The binder in this design run, an antibody Fv, covers a surface made mostly of loops, with short stretches of helix and strand, on a PD(D/E)XK endonuclease domain-containing protein. That surface mixes small residues, whose backbone is easy to approach, with charged side chains and a few aromatic rings. All structures and binding outcomes described here came from computation, not from measurement.

Target sequence: MSDKELTGLAGEFEVASELCRRGFYAQLTLKSRERTDVIVTRDEGFIRVQVKSKVGSCWPGCKGVYGKDSLLFFVDFEGKDLTERPDFYLLKPGEWRSLLEEALEDKVESGKVKIDEKNIPIWPDQEFKGYDVHPEEIKEHKERWDKVEESLR

Starting Fv: VH: EVKLEESGGGLVQPGGSMKLSCAASGFTNSISYDNWVRQSPEKGLEWVAEIKDAADDDAIYYAESVKERFTILRDDSKSSVYLQMNSLRAEDTGIYYCSREVFPIPGYPEPSRLVWGAGTTVTVSS VL: DIQMTQSPTSLSASVGETVTITCRTSENVFKYVTWYQQKQGKSPQVLVYNSNNLADGVPSRFSGSGSGTQYSLKINSLQPEDFGTYYCQHKFQPPYTFGGGTKLEIK

Predicted structure:
Amino acid sequence: MSDKELTGLAGEFEVASELCRRGFYAQLTLKSRERTDVIVTRDEGFIRVQVKSKVGSCWPGCKGVYGKDSLLFFVDFEGKDLTERPDFYLLKPGEWRSLLEEALEDKVESGKVKIDEKNIPIWPDQEFKGYDVHPEEIKEHKERWDKVEESLR
Amino acid sequence: EVKLEESGGGLVQPGGSMKLSCAASGFTNSISYDNWVRQSPEKGLEWVAEIKDAADDDAIYYAESVKERFTILRDDSKSSVYLQMNSLRAEDTGIYYCSREVFPIPGYPEPSRLVWGAGTTVTVSS
Amino acid sequence: DIQMTQSPTSLSASVGETVTITCRTSENVFKYVTWYQQKQGKSPQVLVYNSNNLADGVPSRFSGSGSGTQYSLKINSLQPEDFGTYYCQHKFQPPYTFGGGTKLEIK
Repeated sequence: MSDKELTGLAGEFEVASELCRRGFYAQLTLKSRERTDVIVTRDEGFIRVQVKSKVGSCWPGCKGVYGKDSLLFFVDFEGKDLTERPDFYLLKPGEWRSLLEEALEDKVESGKVKIDEKNIPIWPDQEFKGYDVHPEEIKEHKERWDKVEESLR
Repeated sequence: EVKLEESGGGLVQPGGSMKLSCAASGFTNSISYDNWVRQSPEKGLEWVAEIKDAADDDAIYYAESVKERFTILRDDSKSSVYLQMNSLRAEDTGIYYCSREVFPIPGYPEPSRLVWGAGTTVTVSS
Repeated sequence: DIQMTQSPTSLSASVGETVTITCRTSENVFKYVTWYQQKQGKSPQVLVYNSNNLADGVPSRFSGSGSGTQYSLKINSLQPEDFGTYYCQHKFQPPYTFGGGTKLEIK
């Protein structure tokens, strides 16, 4: 298993652990084809969670999430020792889209990038999809575990 | 003591190829992002390429001016980073620096480092 | 591409003076700005990273500040060894562009 795969897996376990301690049933998917890393349930509600993890300065190439039953988690291991809790950031699909619209405003206006109906930033001239996210861009979403309850309703 | 040493520069004709090397030594217990930056009197400092650590997907980025002509590579077994430069043009002339941004392992107090080599000169001239 | 507009291009000052060099960005770079000093014939050396963090070994008379699209490097009580060229660079989204430089000379 590569270092990338282990970092990603560690982030998924960290998210699942936090959710269980907060009273949600959380289960890692064994092998996901639809980009869902964690399934979260309570009562009759469920949400699909995508987890992006990093050890360096940014989360590269993020595509985000869409649909009201989804949440995007960013997990930051940068500067953490093995006994320290990583930083967690939680975004709803609409908040992900708002981040992109604000960050890419001029480039969307000029046609350099398009944000599709699934909230994926597409760069037509570069055959590239995604956006590199930095922690300062999403600091207001830090530790917003209330969004889990909100998304299950 | 951490160190980056560039080599492989020199004179080359337009349309030619050249491979630059950046040998790294003294780095331990770290996550690193590697970059090539060039400097010329006319353009000043210009970022050329980046390769991120394996832990961050080995993501690779290029300046538009070099895209599809230059390739950045990392060889961990030789503790080296390379820049393969093809289809060279006069405007590629300059001093090429490698730089490394280091993210130390937490719990082992060591400051973050941004290290530059001394540079190697590339001259593209007929 | 994010443009880095550095000012002044050239600055004359005496030992003991305090100077400020500025860098304006065309877009918000979220404090991901690095300041460098370059001496004649040498590679750039890091002074400040992430806008306001002093690199190890850099004298405390150097400081950085700023957010959004405006960033500054301040040098208190200039010393003879501080004369040289200063650059800003953003490290937010590639390409990681540099400012045009500020040459700091003895008055």

Numbering runs sequentially along each chain rather than following an antibody scheme. In each round, mutations were made together in the parent sequence, meaning the best design up to that point, and the variant was compared with it.

Round 1 put tryptophan in place of VH Tyr33 in CDR-H1 and phenylalanine in place of VH Glu110 in CDR-H3. The variant ranked far lower. Tyr33 had rested against target Gly56 and hydrogen-bonded to the backbone of target Ser57, while Glu110 had no consistent contact. Tryptophan is larger than tyrosine and lacks its hydroxyl, but the variant could not be placed reliably on the target, so the cause was unclear.

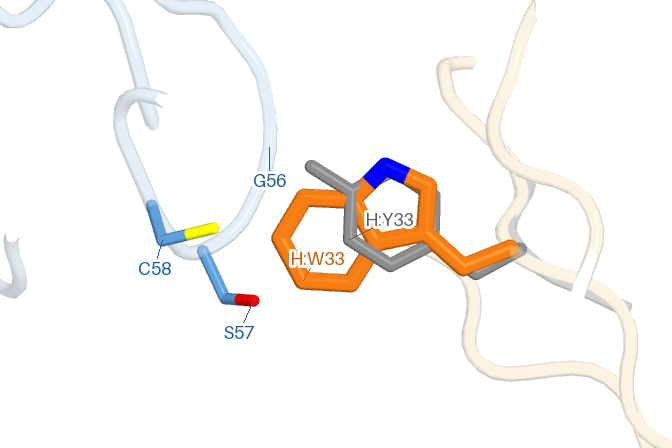
Tryptophan in place of VH Tyr33 is overlaid on the parent's pose near target Gly56, Ser57 and Cys58, with the old side chain gray, the new one orange and the target's residues blue. Only one of the repeated predictions is pictured each time, with dashes for its possible hydrogen bonds; the description keeps to bonds found in a majority of the models.

Round 2 combined glutamate in place of VH Tyr33, glutamine in place of VH Lys52 in CDR-H2, and lysine in place of VL Phe30 in CDR-L1. The predicted effect was strongly negative. Lys52 had only grazed target Cys58, whereas Phe30 had lain against target Glu136 and Glu137. No dependable binding geometry emerged. A lysine might seem suited to two glutamates, but exchanging two contacting rings for flexible, charged side chains may have cost too much packing.

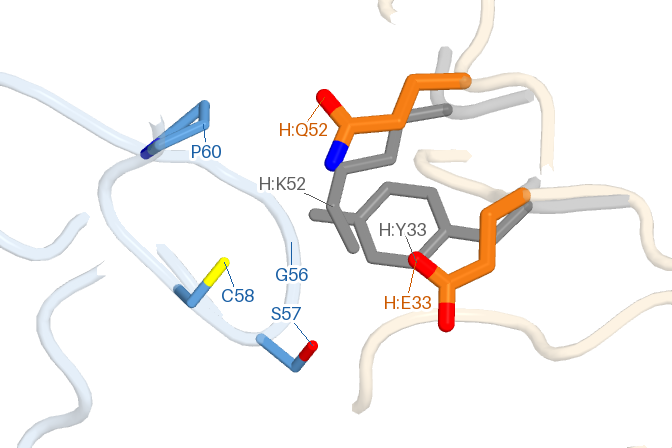
Glutamine in place of VH Lys52 and glutamate in place of VH Tyr33 are overlaid on the parent's pose beside target Gly56, Ser57, Cys58 and Pro60.

In round 3, leucine in place of VH Lys52, asparagine in place of VH Phe103 in CDR-H3, and leucine in place of VL Phe92 in CDR-L3 gave a much poorer predicted binder. Phe103 had covered target Gly56, Ser57 and Glu78. Phe92 had packed against target His134 and Glu137, with its backbone hydrogen-bonded to the histidine. The variant's position was uncertain, perhaps because neither smaller side chain could supply the broad, flat face of a ring.

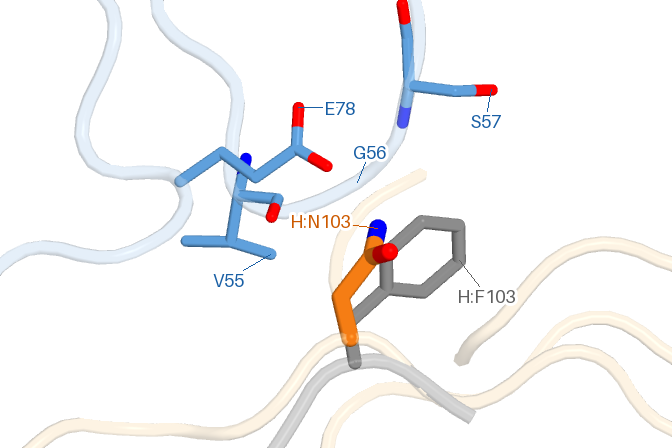
Asparagine in place of VH Phe103 is overlaid on the parent's pose near target Val55, Gly56, Ser57 and Glu78.

Round 4 tried leucine in place of VH Gly107 in CDR-H3 with tryptophan in place of VL Gln93 in CDR-L3, and ranked far below the parent sequence. Gln93 had packed against target Tyr131 and hydrogen-bonded both to it and to the backbone of target Asp132. Tryptophan cannot reproduce an amide's pairing of donor and acceptor. Gly107 had no stable contact, though glycine allows loop shapes that leucine resists. Without a trustworthy model of the complex, either explanation remained possible.

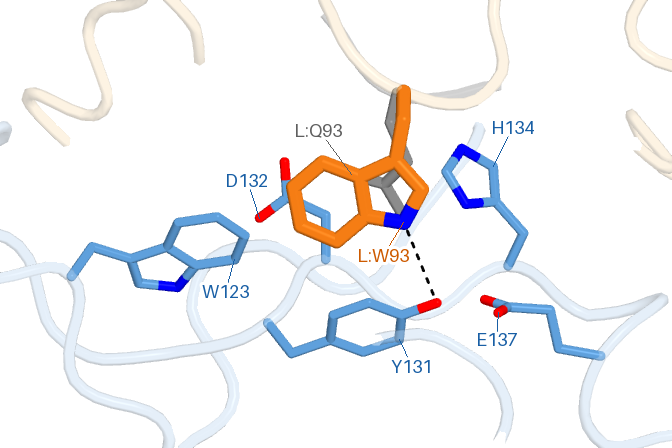
Tryptophan in place of VL Gln93 is shown with target Trp123, Tyr131, Asp132, His134 and Glu137.

Round 5 paired tryptophan in place of VH Tyr33 with leucine in place of VL Phe92. Here too the predicted effect was large and negative, and the binding mode was unresolved. The pair disturbed two separate patches, around target Gly56 and target His134. Both mutations had appeared before, but never alone, so neither could be singled out.

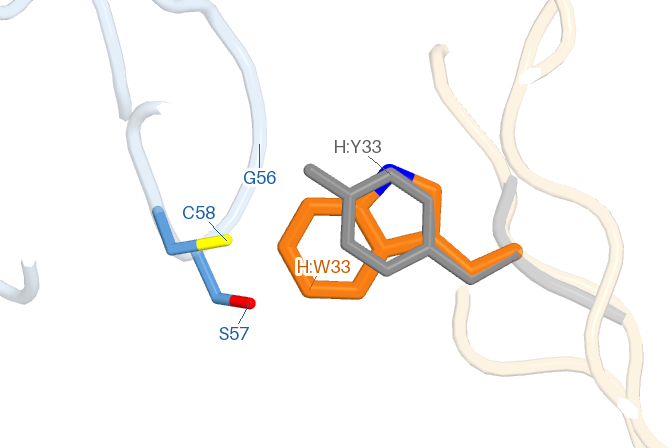
Tryptophan in place of VH Tyr33 is superimposed on the parent's pose next to target Gly56, Ser57 and Cys58.

With tyrosine in place of VH Lys52 and leucine in place of VL Glu27 in CDR-L1, round 6 ranked much lower. The original residues had merely brushed target Cys58 and target Lys107, respectively. Such light contacts did not explain the drop, and the variant offered no reliable structure to inspect.

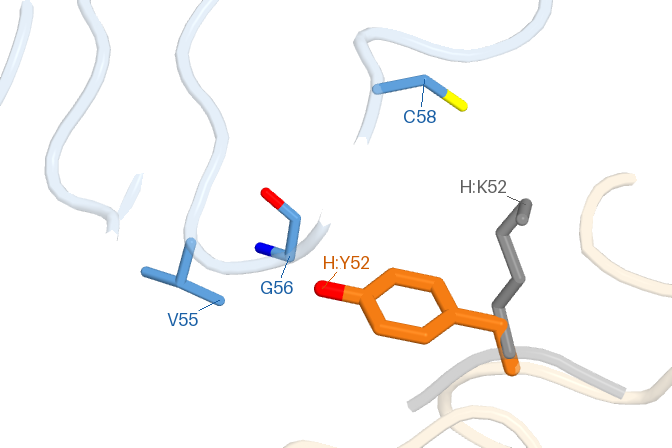
Tyrosine in place of VH Lys52 is overlaid on the parent's pose near target Val55, Gly56 and Cys58.

Round 7 introduced threonine in place of VH Tyr33 and asparagine in place of VL Phe30. The result was a far poorer predicted binder, with no settled orientation on the target. Threonine has a hydroxyl but much less reach than tyrosine, and asparagine offers little surface to target Glu136 and Glu137. Lost packing was again a plausible cause. The starting Fv remained the parent sequence.

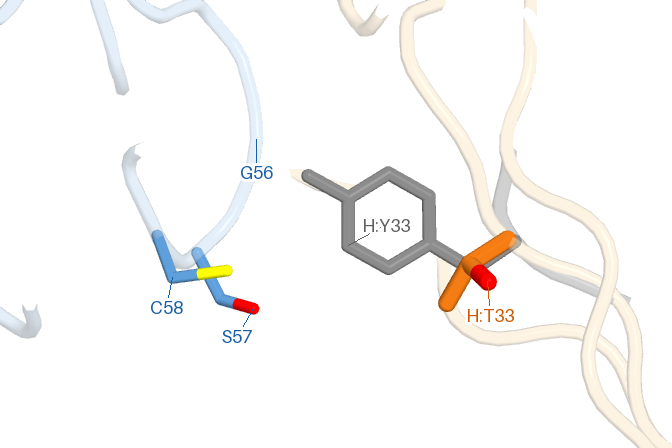
Threonine in place of VH Tyr33 is overlaid on the parent's pose beside target Gly56, Ser57 and Cys58.

Round 8 brought together tryptophan in place of VH Tyr33, proline in place of VH Ala55 in CDR-H2, and tyrosine in place of VH Phe103. This variant ranked higher and became the parent sequence. The binder shifted, and Trp33 gave up the tyrosine's hydrogen bond but spread across target Gly56, Ser57, Cys58 and Pro60. Pro55 settled against target Gly8, whereas the alanine had only skimmed target Asp3, Lys4 and Thr7. Tyr103 kept target Gly56 and exchanged target Ser57 and Glu78 for target Val55.

Elsewhere, VH Ser30 gained a backbone hydrogen bond to target Asp3, and VH Ile31 reached target Asp3 and Lys4. VH Pro106 left target Lys80 and Asp81, and VL Phe30 left target Glu137. A wide indole suits a stretch of small residues, yet the same tryptophan had fared badly in rounds 1 and 5. Its value therefore seemed to depend on the accompanying mutations, and the credit belonged to the combination.

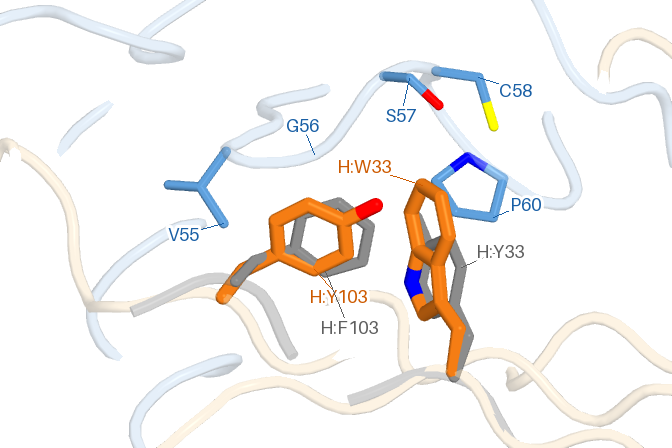
Tryptophan in place of VH Tyr33 and tyrosine in place of VH Phe103 are shown with target Val55, Gly56, Ser57, Cys58 and Pro60, with the old binder overlaid on the new pose.

Round 9 tested tyrosine in place of VH Lys52 and glutamine in place of VH Tyr103. Its predicted effect was sharply negative. In the current parent, Lys52 packed against target Pro60 and formed a salt bridge with target Asp132. The variant was modelled in a different pose: Tyr52 met target Arg35, Asp37 and Arg48, and Gln103 met target Thr29, Leu30 and Ile39. Removing both the charge pair and the ring over target Val55 and Gly56 probably destabilized the previous arrangement, and the new contacts did not compensate.

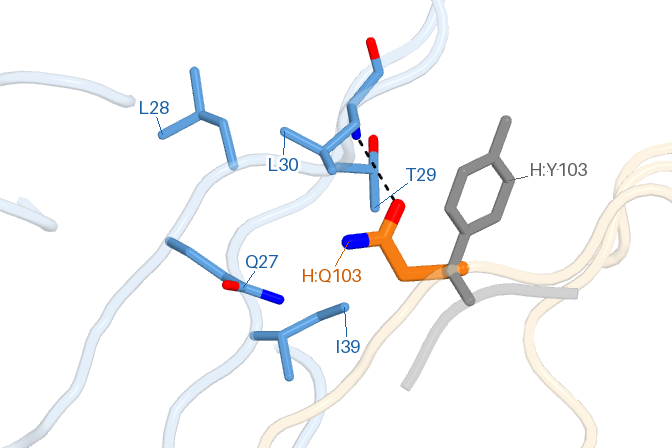
Glutamine in place of VH Tyr103 is shown with target Gln27, Leu28, Thr29, Leu30 and Ile39, with the old binder overlaid on the new pose.

In round 10, asparagine in place of VH Ala54 in CDR-H2 and lysine in place of VH Pro109 in CDR-H3 produced a better predicted binder, and both were carried forward. Asn54 kept the alanine's packing against target Pro60 and added a hydrogen bond to that residue's backbone. Pro109 had made no lasting contact, but Lys109 lay along target Lys80 and Asp81 and formed salt bridges with target Asp81 and Glu84. VH Pro55 also picked up target Lys4. Each new side chain found a complementary polar partner, so either or both could have accounted for the gain.

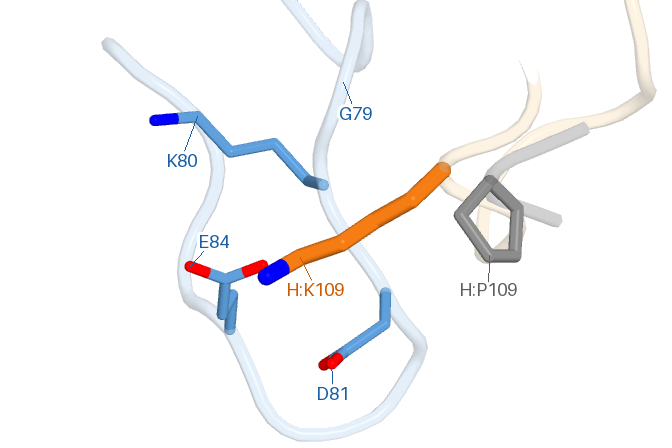
Lysine in place of VH Pro109 is shown with target Gly79, Lys80, Asp81 and Glu84.

Round 11 placed valine in place of VH Asn54 and proline in place of VH Tyr108 in CDR-H3. The variant ranked lower. Val54 still touched target Pro60 and made a backbone hydrogen bond to target Lys4, but its side chain could not hydrogen-bond as asparagine had. Tyr108 had shared a backbone-to-backbone hydrogen bond with target Lys80. Proline, which has no amide hydrogen and restricts the chain, only grazed target Lys80 and Asp81. Also lost were the salt bridge from VH Asp56 to target Lys52 and the packing of VH Pro55 on target Gly8 and VH Pro106 on target Thr7. Both loops appeared less well seated.

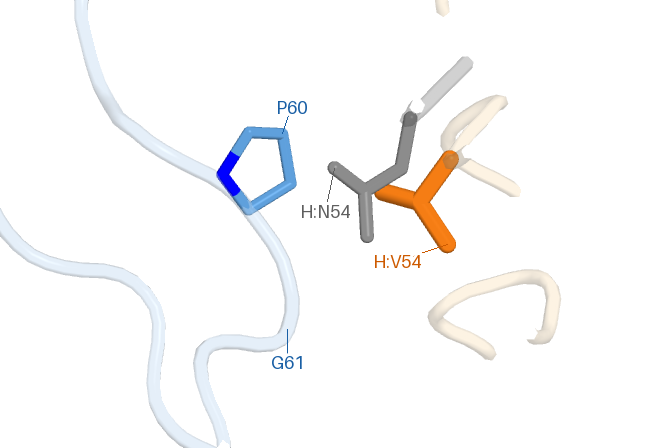
Valine in place of VH Asn54 is shown beside target Pro60 and Gly61.

For round 12, with glutamate in place of VH Asp53 in CDR-H2 and isoleucine in place of VH Glu101 in CDR-H3, the predicted effect was positive. This variant became the parent sequence. Asp53 had formed a salt bridge with target Lys4, whereas Glu53 only brushed target Lys4 and Pro60. Neither residue at VH position 101 held a steady contact, and VH Ala59 lost its packing against target Phe128. The mutated residues' own contacts thus did not explain the gain. One possible contribution was the disappearance of two like-charge approaches, VH Glu68 to target Asp125 and VH Arg74 to target Lys4.

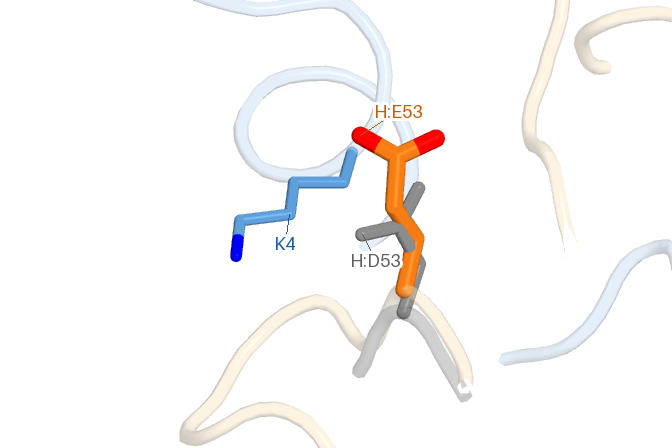
Glutamate in place of VH Asp53 is shown with target Lys4.

Round 13 used arginine in place of VH Tyr103 and leucine in place of VL Phe30, and was a poorer predicted binder. Both replacements kept their partners, target Val55 and Gly56 for Arg103 and target Glu136 for Leu30. However, neighboring VL Tyr32 lost its hydrogen bond and packing with target Glu136. The rings may have supported the local fit in a way that more flexible side chains could not, even while touching the same residues.

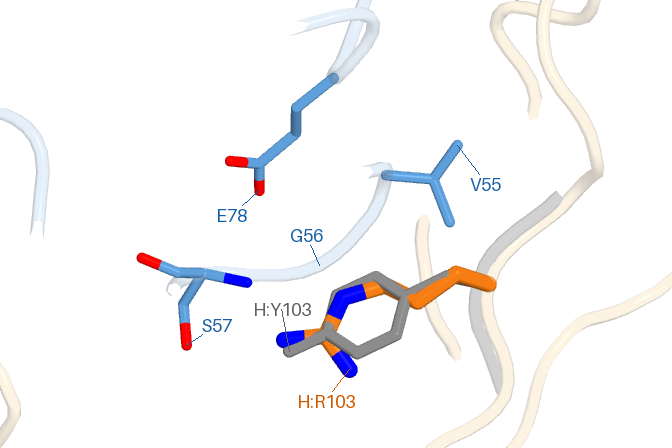
Arginine in place of VH Tyr103 is shown with target Val55, Gly56, Ser57 and Glu78.

Round 14, with aspartate in place of VH Pro55 and tyrosine in place of VH Asp58, both in CDR-H2, ranked below the parent sequence. Asp55 traded the proline's packing against target Gly8 for a salt bridge with target Lys52. Tyr58 gave up the aspartate's salt bridge with target Lys4 and made only glancing contact with target Phe128. VH Ile31 lost target Thr7 and gained target Asp3. The new charge pair apparently did not make up for a looser hold on the target's N-terminal helix.

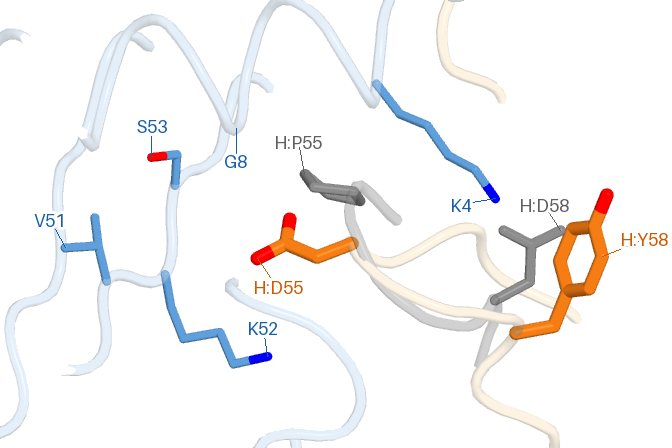
Aspartate in place of VH Pro55 and tyrosine in place of VH Asp58 are shown with target Lys4, Gly8, Val51, Lys52 and Ser53.

The best design overall came from round 12. It ranked far higher than the starting Fv, and its interface was predicted with confidence. It carried Trp33, Glu53, Asn54, Pro55, Ile101, Tyr103 and Lys109 in VH, with VL unchanged.

Final Fv: VH: EVKLEESGGGLVQPGGSMKLSCAASGFTNSISWDNWVRQSPEKGLEWVAEIKENPDDDAIYYAESVKERFTILRDDSKSSVYLQMNSLRAEDTGIYYCSRIVYPIPGYKEPSRLVWGAGTTVTVSS VL: DIQMTQSPTSLSASVGETVTITCRTSENVFKYVTWYQQKQGKSPQVLVYNSNNLADGVPSRFSGSGSGTQYSLKINSLQPEDFGTYYCQHKFQPPYTFGGGTKLEIK

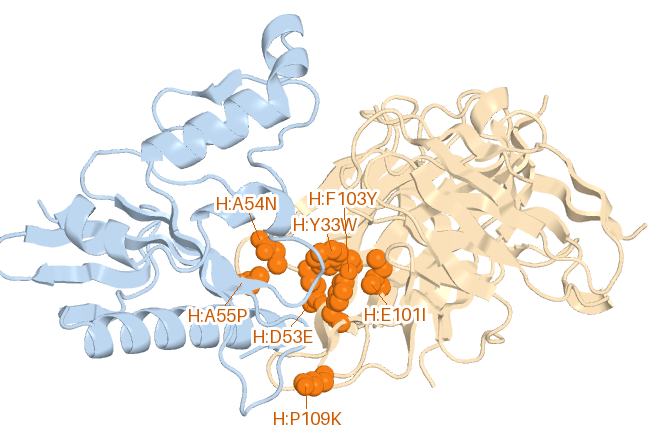
The whole final complex is shown with the target pale blue, the binder pale orange and the side chains that differ from the start as orange spheres.

Taken together, the predictions favored aromatic cover for the target loop from Val55 to Pro60, supplied by VH Trp33 and Tyr103 in combination with VH Pro55. They favored a small hydrogen-bonding side chain, VH Asn54, beside the backbone of target Pro60, and nonpolar packing from VH Ile31, Pro55 and Pro106 along the N-terminal helix. Around this center, the best model matched charges: VH Lys109 with target Asp81 and Glu84, VH Lys52 with target Asp132, VH Lys67 with target Asp125, VH Asp58 with target Lys4, and VH Asp56 with target Lys52. On the target segment from Tyr131 to Glu137, it retained the rings of VL Phe30, Tyr32 and Phe92 and the amide of VL Gln93.

The predictions argued against swapping the rings at VH positions 33 and 103 or VL positions 30 and 92 for nonaromatic side chains. They also disfavored variants that replaced VH Lys52, VH Asp58 or VL Gln93, or that put leucine at VH position 107 or proline at VH position 108, where the CDR-H3 backbone meets target Lys80. Because no mutation was tested alone, these preferences were inferred from combinations.